# Nanobody mutations at the surface of PqqD

The target was coenzyme PQQ synthesis protein D (PqqD) from Clostridia: MKYTILPGIVRTEVCGETMLVACGSARGKAPYARMLNETAAFLWKQLELGRDEAAIIAALTEEYGIDEQTARAAYSSFAQKLKESGYLLEE

The starting nanobody, numbered sequentially rather than by an antibody scheme: QVQLAESGGGLVQPGGSLRLSCSASGGIDGLFLAGWYRQAPGKQRELVASIIELMGEITNYADSVKGRFTISRDNVEKRVYLEMNNLKPEDTAVYYCNAIDRGENYWGQGTQVTVSS

Modelled complex:
């Protein structure tokens, strides 16, 4: 499964925390800003790089030392929630 | 500096229950990535359960314990729990608490769980 970021989403840093904000017409699909914790921000940055699911899971296991099963569950939940919130498009 | 300490292990009969607790000390920021692993004699350490705070709480379980074990955490008290029900002899192992904080991986020393008649 591969997701892409909705055009018009800006990632910014506020007081050391990551925030997503939709600009322009993207506000119709993602009308509210969203704060990301450190792990969620890491996953968002993988999507900005255009990585697919397998690469993102590998990045999680390498970065955090977690097993593949845990990484898959984390990414699946992350992607589903952001898709439901309008930030991601499923390809 | 961060230290994890497990407790709650012991000897229990098949079908019994135990609750393992893991307390974190030494300035841990939070238990956002935590889990329980186990190692039986002659086997490799395996994941039992994991819990991740991401955009909501996500839990994951080994197939062999699904429906019998429940992981939970208390981020205020810096504790991770494993509720183990309907225990079987194959659950006999040393159980290790694991937490990841600011990219660093931490392990406890382990607590023995023995399920035997």
């Amino acid at each position: 499964m591969k997701y892409t970021i909705l055009p018009g989403i800006v990632r910014t840093e506020v007081c050391g925390e990551t925030m997503l904000v939709a600009c322009g017409s993207a506000r119709g699909k993602a009308p509210y800003a969203r704060m990301l914790n450190e792990t969620a921000a890491f996953l968002w940055k993988q999507l900005e790089l255009g990585r697919d699911e397998a690469a993102i899971i590998a990045a999680l296991t390498e970065e955090y030392g977690i097993d593949e099963q845990t990484a898959r569950a984390a990414y699946s939940s992350f992607a589903q929630k952001l898709k439901e919130s309008g930030y991601l498009l499923e390809e | 500096q961060v230290q994890l300490a497990e407790s709650g292990g012991g000897l229990v009969q098949p079908g019994g229950s135990l609750r393992l607790s893991c307390s974190a000390s030494g300035g841990i920021d939070g238990l956002f990535l935590a889990g329980w692993y186990r190692q039986a004699p002659g086997k490799q350490r395996e994941l039992v359960a994991s819990i991740i705070e991401l955009m909501g709480e996500i839990t994951n379980y080994a197939d062999s314990v699904k429906g019998r074990f429940t992981i939970s955490r208390d981020n205020v008290e810096k504790r991770v729990y494993l509720e183990m029900n309907n225990l079987k002899p194959e659950d006999t192992a040393v159980y290790y608490c694991n937490a990841i904080d600011r990219g660093e991986n931490y392990w406890g020393q382990g607590t023995q769980v023995t399920v035997s008649s």

The site covered target residues from Arg34 to Leu43 and from Tyr64 to Leu82, mixing helices with loops. Every structure and binding outcome here was computed, not measured. A script chose the mutations, and each mutant was compared with the template, meaning the best design so far. The starting nanobody had no reliable modelled pose.

## The binder's loops and the target's Tyr64–Ser77 stretch

Mutating isoleucine 100 to asparagine in CDR3 was computed to be neutral. Asn100 lay against the target's Tyr64 and hydrogen-bonded to its backbone, but this brought no overall gain, and the template stayed.

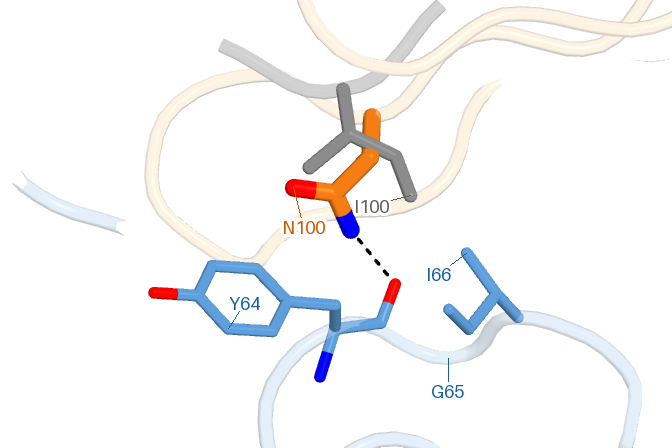
Isoleucine 100 to asparagine near target Tyr64, Gly65 and Ile66, with the old side chain gray, the new one orange and target residues blue. The close-ups each come from a single predicted structure, whose polar contacts are dashed; the description keeps to bonds found in a majority of the models.

The predicted effect of isoleucine 52 to leucine with glycine 56 to tyrosine, both in CDR2, was negative. Neither template nor mutant docked convincingly, so no contacts could explain the difference.

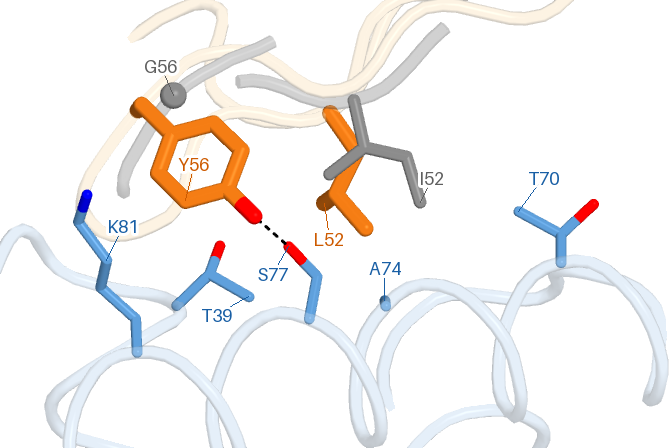
Isoleucine 52 to leucine and glycine 56 to tyrosine, with target Thr70, Ala74 and Ser77.

Isoleucine 58 to valine, also in CDR2, was computed to be favorable and became the template. The nanobody now had a defined pose, with Val58 resting on the target's Ala73 and Ser77. Valine is one carbon smaller, which probably let it sit closer to this helix face of short side chains.

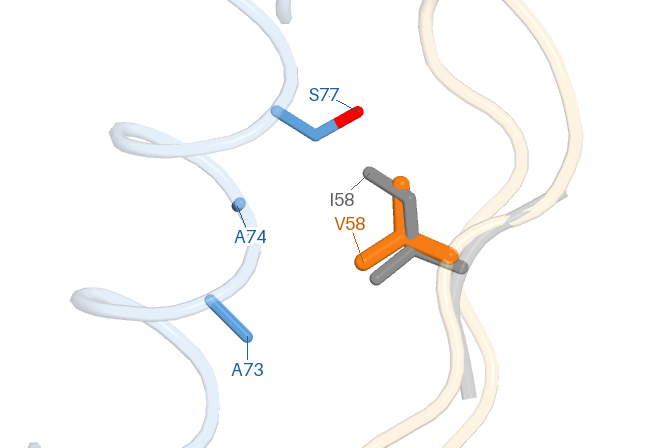
Isoleucine 58 to valine beside target Ala73, Ala74 and Ser77.

Serine 50 to aspartate in CDR2, with asparagine 105 to phenylalanine in CDR3, was expected to hurt badly. Ser50 had packed against and hydrogen-bonded to the target's Thr70, while Asn105 had grazed Tyr64 and Gly65. The mutant had no dependable pose. Burying a charge against Thr70 may have been costly, though the phenylalanine could also have been responsible.

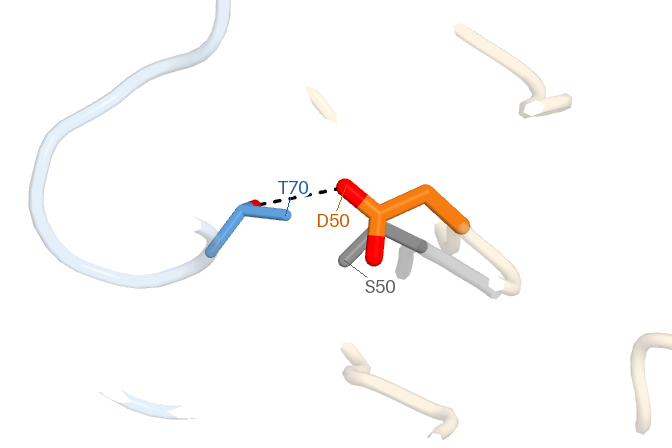
Serine 50 to aspartate beside target Thr70.

For isoleucine 52 to tyrosine with glutamate 53 to aspartate, the predicted effect was strongly negative. Ile52 had sat on the target's Ala74, and Glu53 had made a backbone hydrogen bond to Asn37. The pose was lost. Since aspartate retains the backbone and charge, crowding by the tyrosine ring seemed the likelier cause.

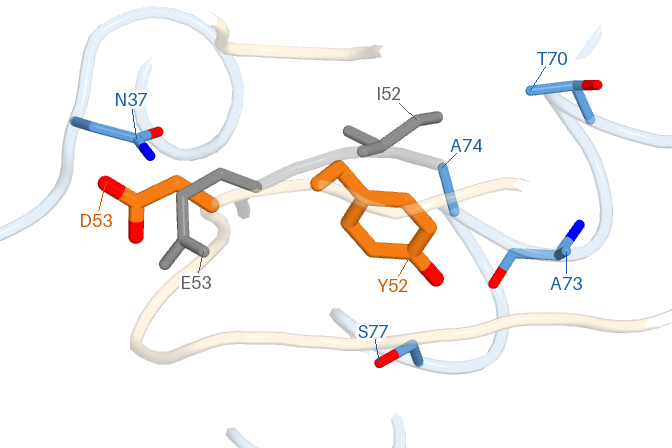
Isoleucine 52 to tyrosine and glutamate 53 to aspartate, with target Asn37, Thr70 and Ala74.

## The CDR2 tip and its surroundings

Leucine 54 to valine with methionine 55 to isoleucine was expected to help, and both were carried forward. Val54 kept the backbone bond to the target's Asn37 and the packing on Thr39, Ala40, Ala74 and Phe78, giving up Leu43. Ile55 no longer reached Leu36 or Ala40, but retained Arg34, Phe78 and Leu82, and now packed on Lys81 as well as bonding to it through the backbone. Compact, beta-branched side chains may have steadied the loop in this hydrophobic patch, though neither mutation was tested alone.

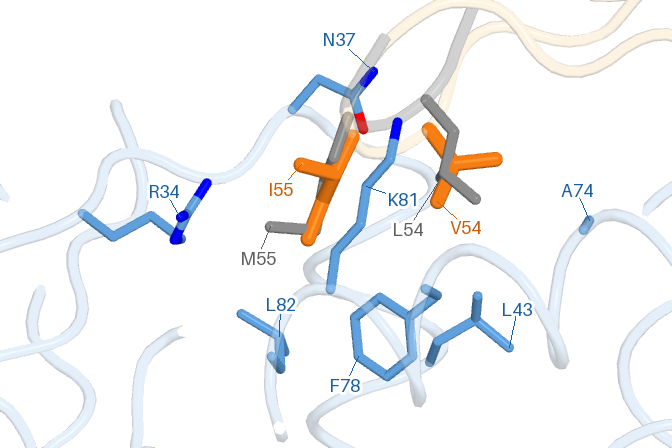
Leucine 54 to valine and methionine 55 to isoleucine among target Arg34, Asn37, Phe78, Lys81 and Leu82.

Valine 58 to alanine was computed to be highly unfavorable. Alanine lost the target's Ala73 and only brushed Ser77. Elsewhere, the binder's Ser50 let go of Thr70, and the backbone bond from Ile55 moved from Lys81 to Ser77. Position 58 apparently set the seating of the whole loop, with isoleucine too large and alanine too small.

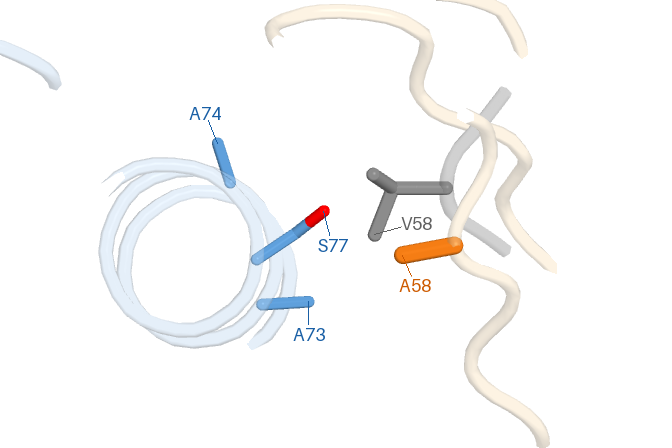
Valine 58 to alanine beside target Ala73, Ala74 and Ser77.

Valine 54 to tryptophan with isoleucine 55 to leucine had a large negative predicted effect. No reliable pose remained to preserve their packing around the target's Phe78 or their backbone bonds. An indole ring was plausibly too big for the space between Ala40, Ala74 and Phe78.

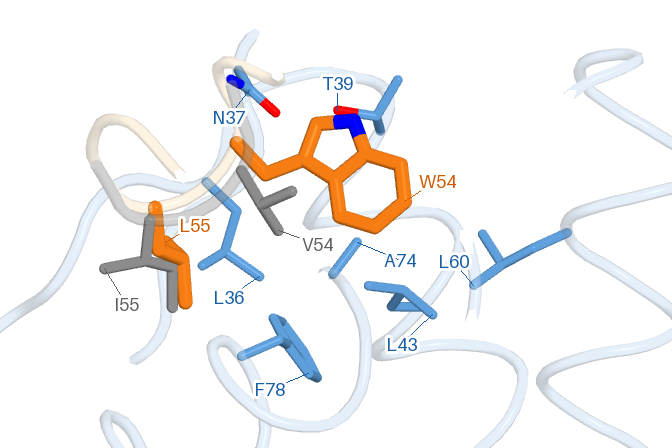
Valine 54 to tryptophan and isoleucine 55 to leucine, with target Asn37, Thr39, Ala74 and Phe78.

Valine 58 to serine with asparagine 105 to tyrosine was expected to hurt severely. In the template, Val58 covered the target's Ala73 and Ser77, and Asn105 hydrogen-bonded to the Gly65 backbone. The mutant could not be placed with confidence. Small, polar serine probably failed as alanine had, and tyrosine may have disrupted the Gly65 bond.

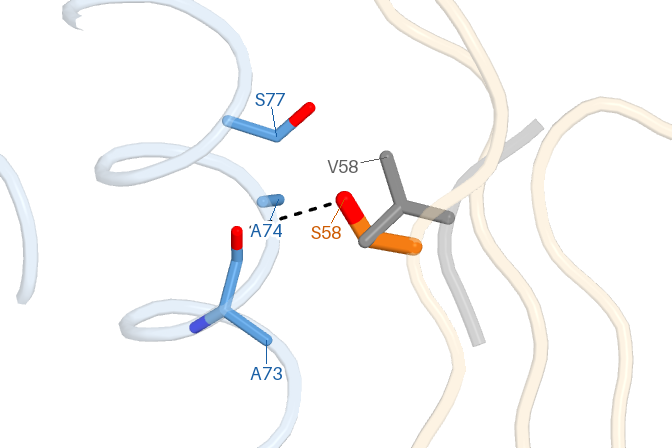
Valine 58 to serine beside target Ala73, Ala74 and Ser77.

Leucine 33 to glutamate in CDR1, with isoleucine 55 to valine, was computed to be very unfavorable. Leu33 had leaned on the target's Tyr64, and Ile55 had reached from Arg34 to Leu82. Again the pose disappeared. A carboxylate at a nonpolar contact and a shorter side chain in the patch were both plausible liabilities.

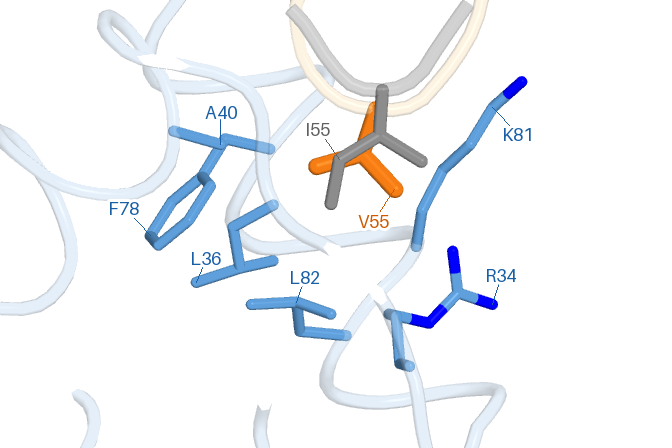
Isoleucine 55 to valine among target Arg34, Phe78, Lys81 and Leu82.

## Around the target's Tyr64 and Phe78

Glutamate 53 to asparagine with isoleucine 100 to phenylalanine made little predicted difference and was not kept. Asn53 preserved the backbone bond to the target's Asn37, suggesting that the charge was dispensable. Phe100 moved from the target's Ile66 to Tyr64, while the binder's Leu33 picked up Ile66, so the packing was mostly redistributed.

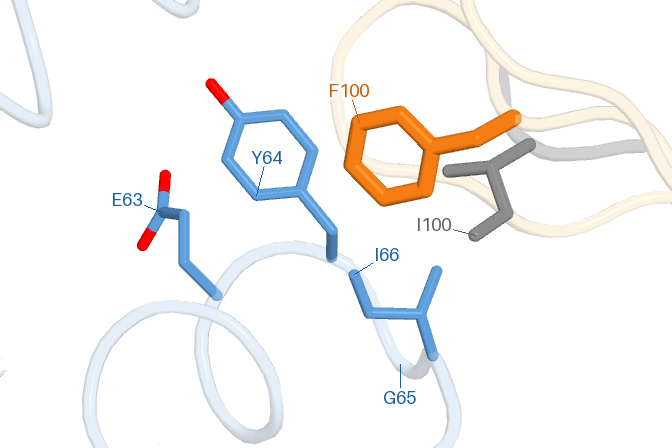
Isoleucine 100 to phenylalanine near target Tyr64, Gly65 and Ile66.

Isoleucine 55 to leucine with isoleucine 100 to valine was computed to be about neutral, leaving the template unchanged. Leu55 kept the isoleucine's contacts and added the target's Ala40, but the binder's Val54 lost Thr39 and Ala74. Val100 gave up firm packing on Ile66 and merely skimmed it and Tyr64. The tolerance of leucine here pointed to tryptophan as the problem in the earlier pairing.

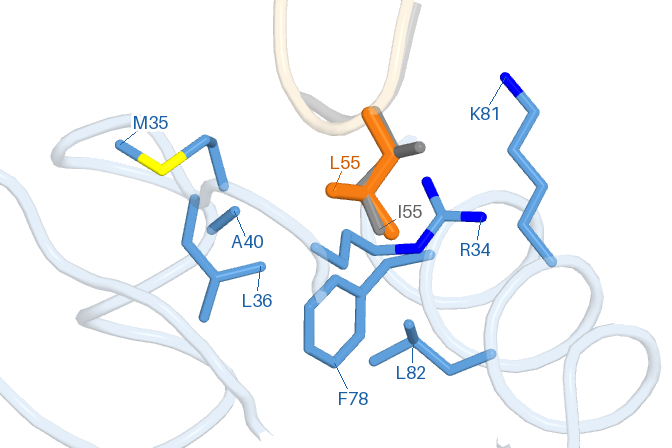
Isoleucine 55 to leucine among target Arg34, Ala40, Phe78, Lys81 and Leu82.

The predicted effect of leucine 33 to alanine with glycine 103 to tyrosine in CDR3 was positive, and this mutant became the template. Ala33 gave up the leucine's packing on the target's Tyr64 and only lightly touched Ile66. Position 103 made no lasting target contact before or after. The contacts did not explain the gain, and neither mutation could be credited alone.

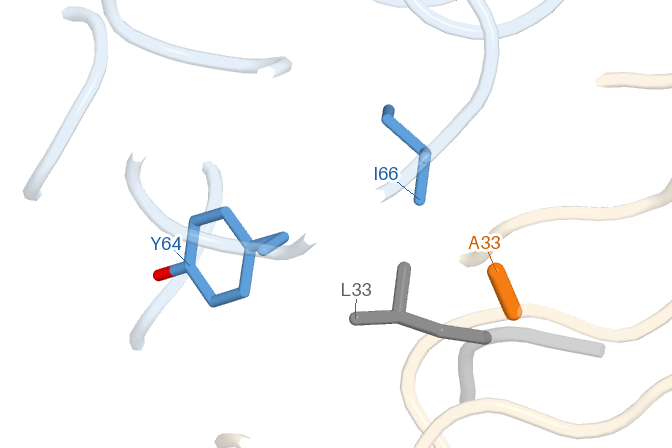
Leucine 33 to alanine near target Tyr64 and Ile66.

Phenylalanine 32 to asparagine in CDR1, with glutamate 104 to aspartate in CDR3, was expected to hurt. Phe32 had packed on the target's Glu38 and Tyr64, whereas asparagine made only glancing contact with these and Thr39. Position 104 had no persistent contact in either form, so losing the broad aromatic surface was the likelier cause.

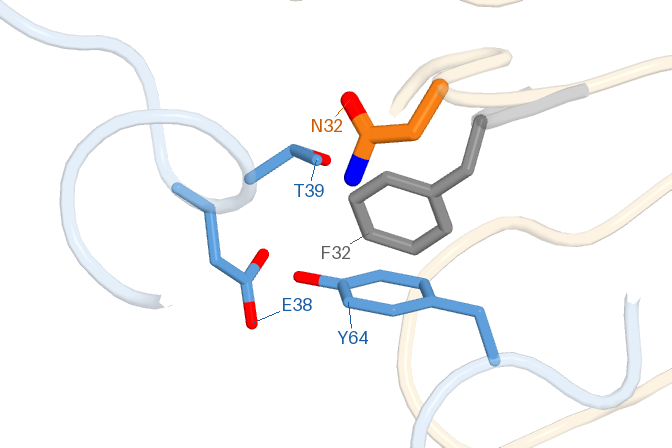
Phenylalanine 32 to asparagine near target Glu38, Thr39 and Tyr64.

Serine 50 to glycine with isoleucine 55 to valine was computed to be unfavorable. Glycine lost the hydrogen bond to the target's Thr70 and most of that contact. Val55 held Phe78 and Lys81 but fell short of Arg34 and Leu82. The binder's Val58 shifted from Ser77 to Ala74, its Asn60 gained Thr70, and its Tyr37 lost a hydrogen bond to Asp67. Both mutations removed contacts, so either could have contributed.

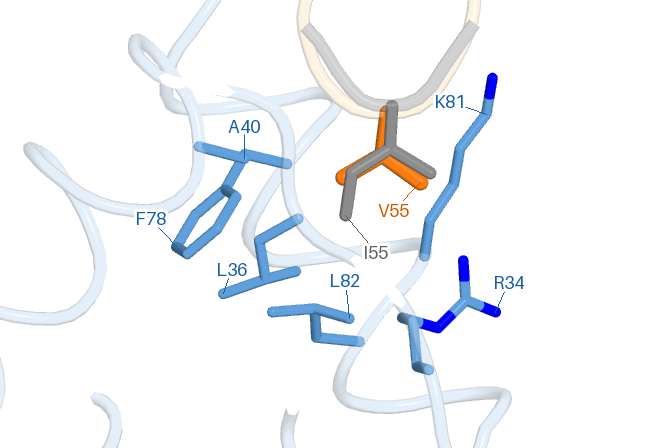
Isoleucine 55 to valine, with target Arg34, Phe78, Lys81 and Leu82.

Glycine 30 to tyrosine in CDR1, with aspartate 101 to glycine in CDR3, had essentially no predicted effect and was not kept. Neither original residue engaged the target steadily. Tyr30 just reached the target's Asn37, and Gly101 made no stable contact.

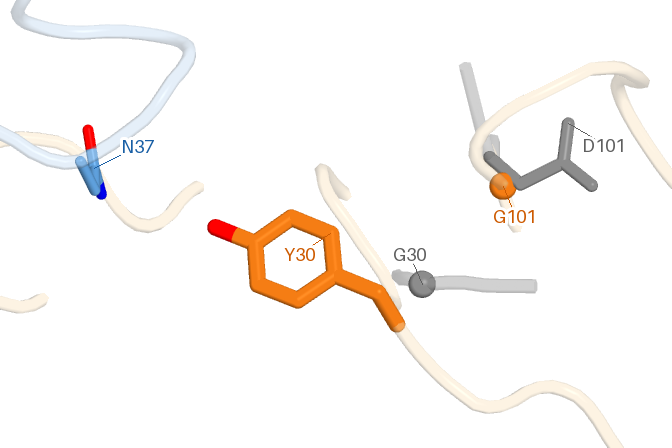
Glycine 30 to tyrosine and aspartate 101 to glycine, with target Asn37.

## The whole interface

The best design carried Ala33, Val54, Ile55, Val58 and Tyr103: QVQLAESGGGLVQPGGSLRLSCSASGGIDGLFAAGWYRQAPGKQRELVASIIEVIGEVTNYADSVKGRFTISRDNVEKRVYLEMNNLKPEDTAVYYCNAIDRYENYWGQGTQVTVSS

It was computed to be far more favorable than the start, with moderate confidence in the interface.

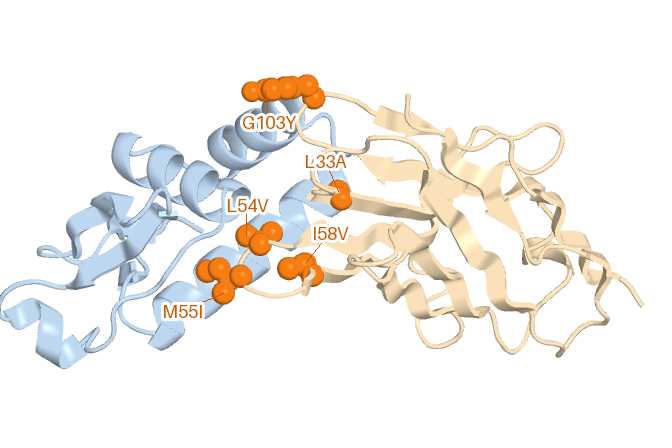
The final complex, with the target pale blue, the binder pale orange and side chains that differ from the start as orange spheres.

The predictions favored an interface carried by CDR2, with closely sized aliphatic side chains. That meant valine at binder position 54 and isoleucine, or perhaps leucine, at 55 around the target's Phe78. Isoleucine suited 52 against Thr70 and Ala74, and valine was clearly preferred at 58 against Ala73 and Ser77. Backbone bonds to Asn37 and Lys81 accompanied this packing.

At the edges, the models favored the binder's Ser50 hydroxyl against Thr70, its aromatic Phe32 against Glu38 and Tyr64, and its Asn105 against the Gly65 backbone. The binder's Arg102 formed a salt bridge with Glu38, while framework Tyr37, Leu47 and Asn60 met Asp67, Gln69 and Ala73, though none of these was varied. Position 100 tolerated several side chains.

The predictions argued most directly against shrinking position 58 below valine. On the weaker evidence of paired mutations, they also disfavored valine at 55, aromatics at 52, 54 or 105, and acidic residues at 33 or 50.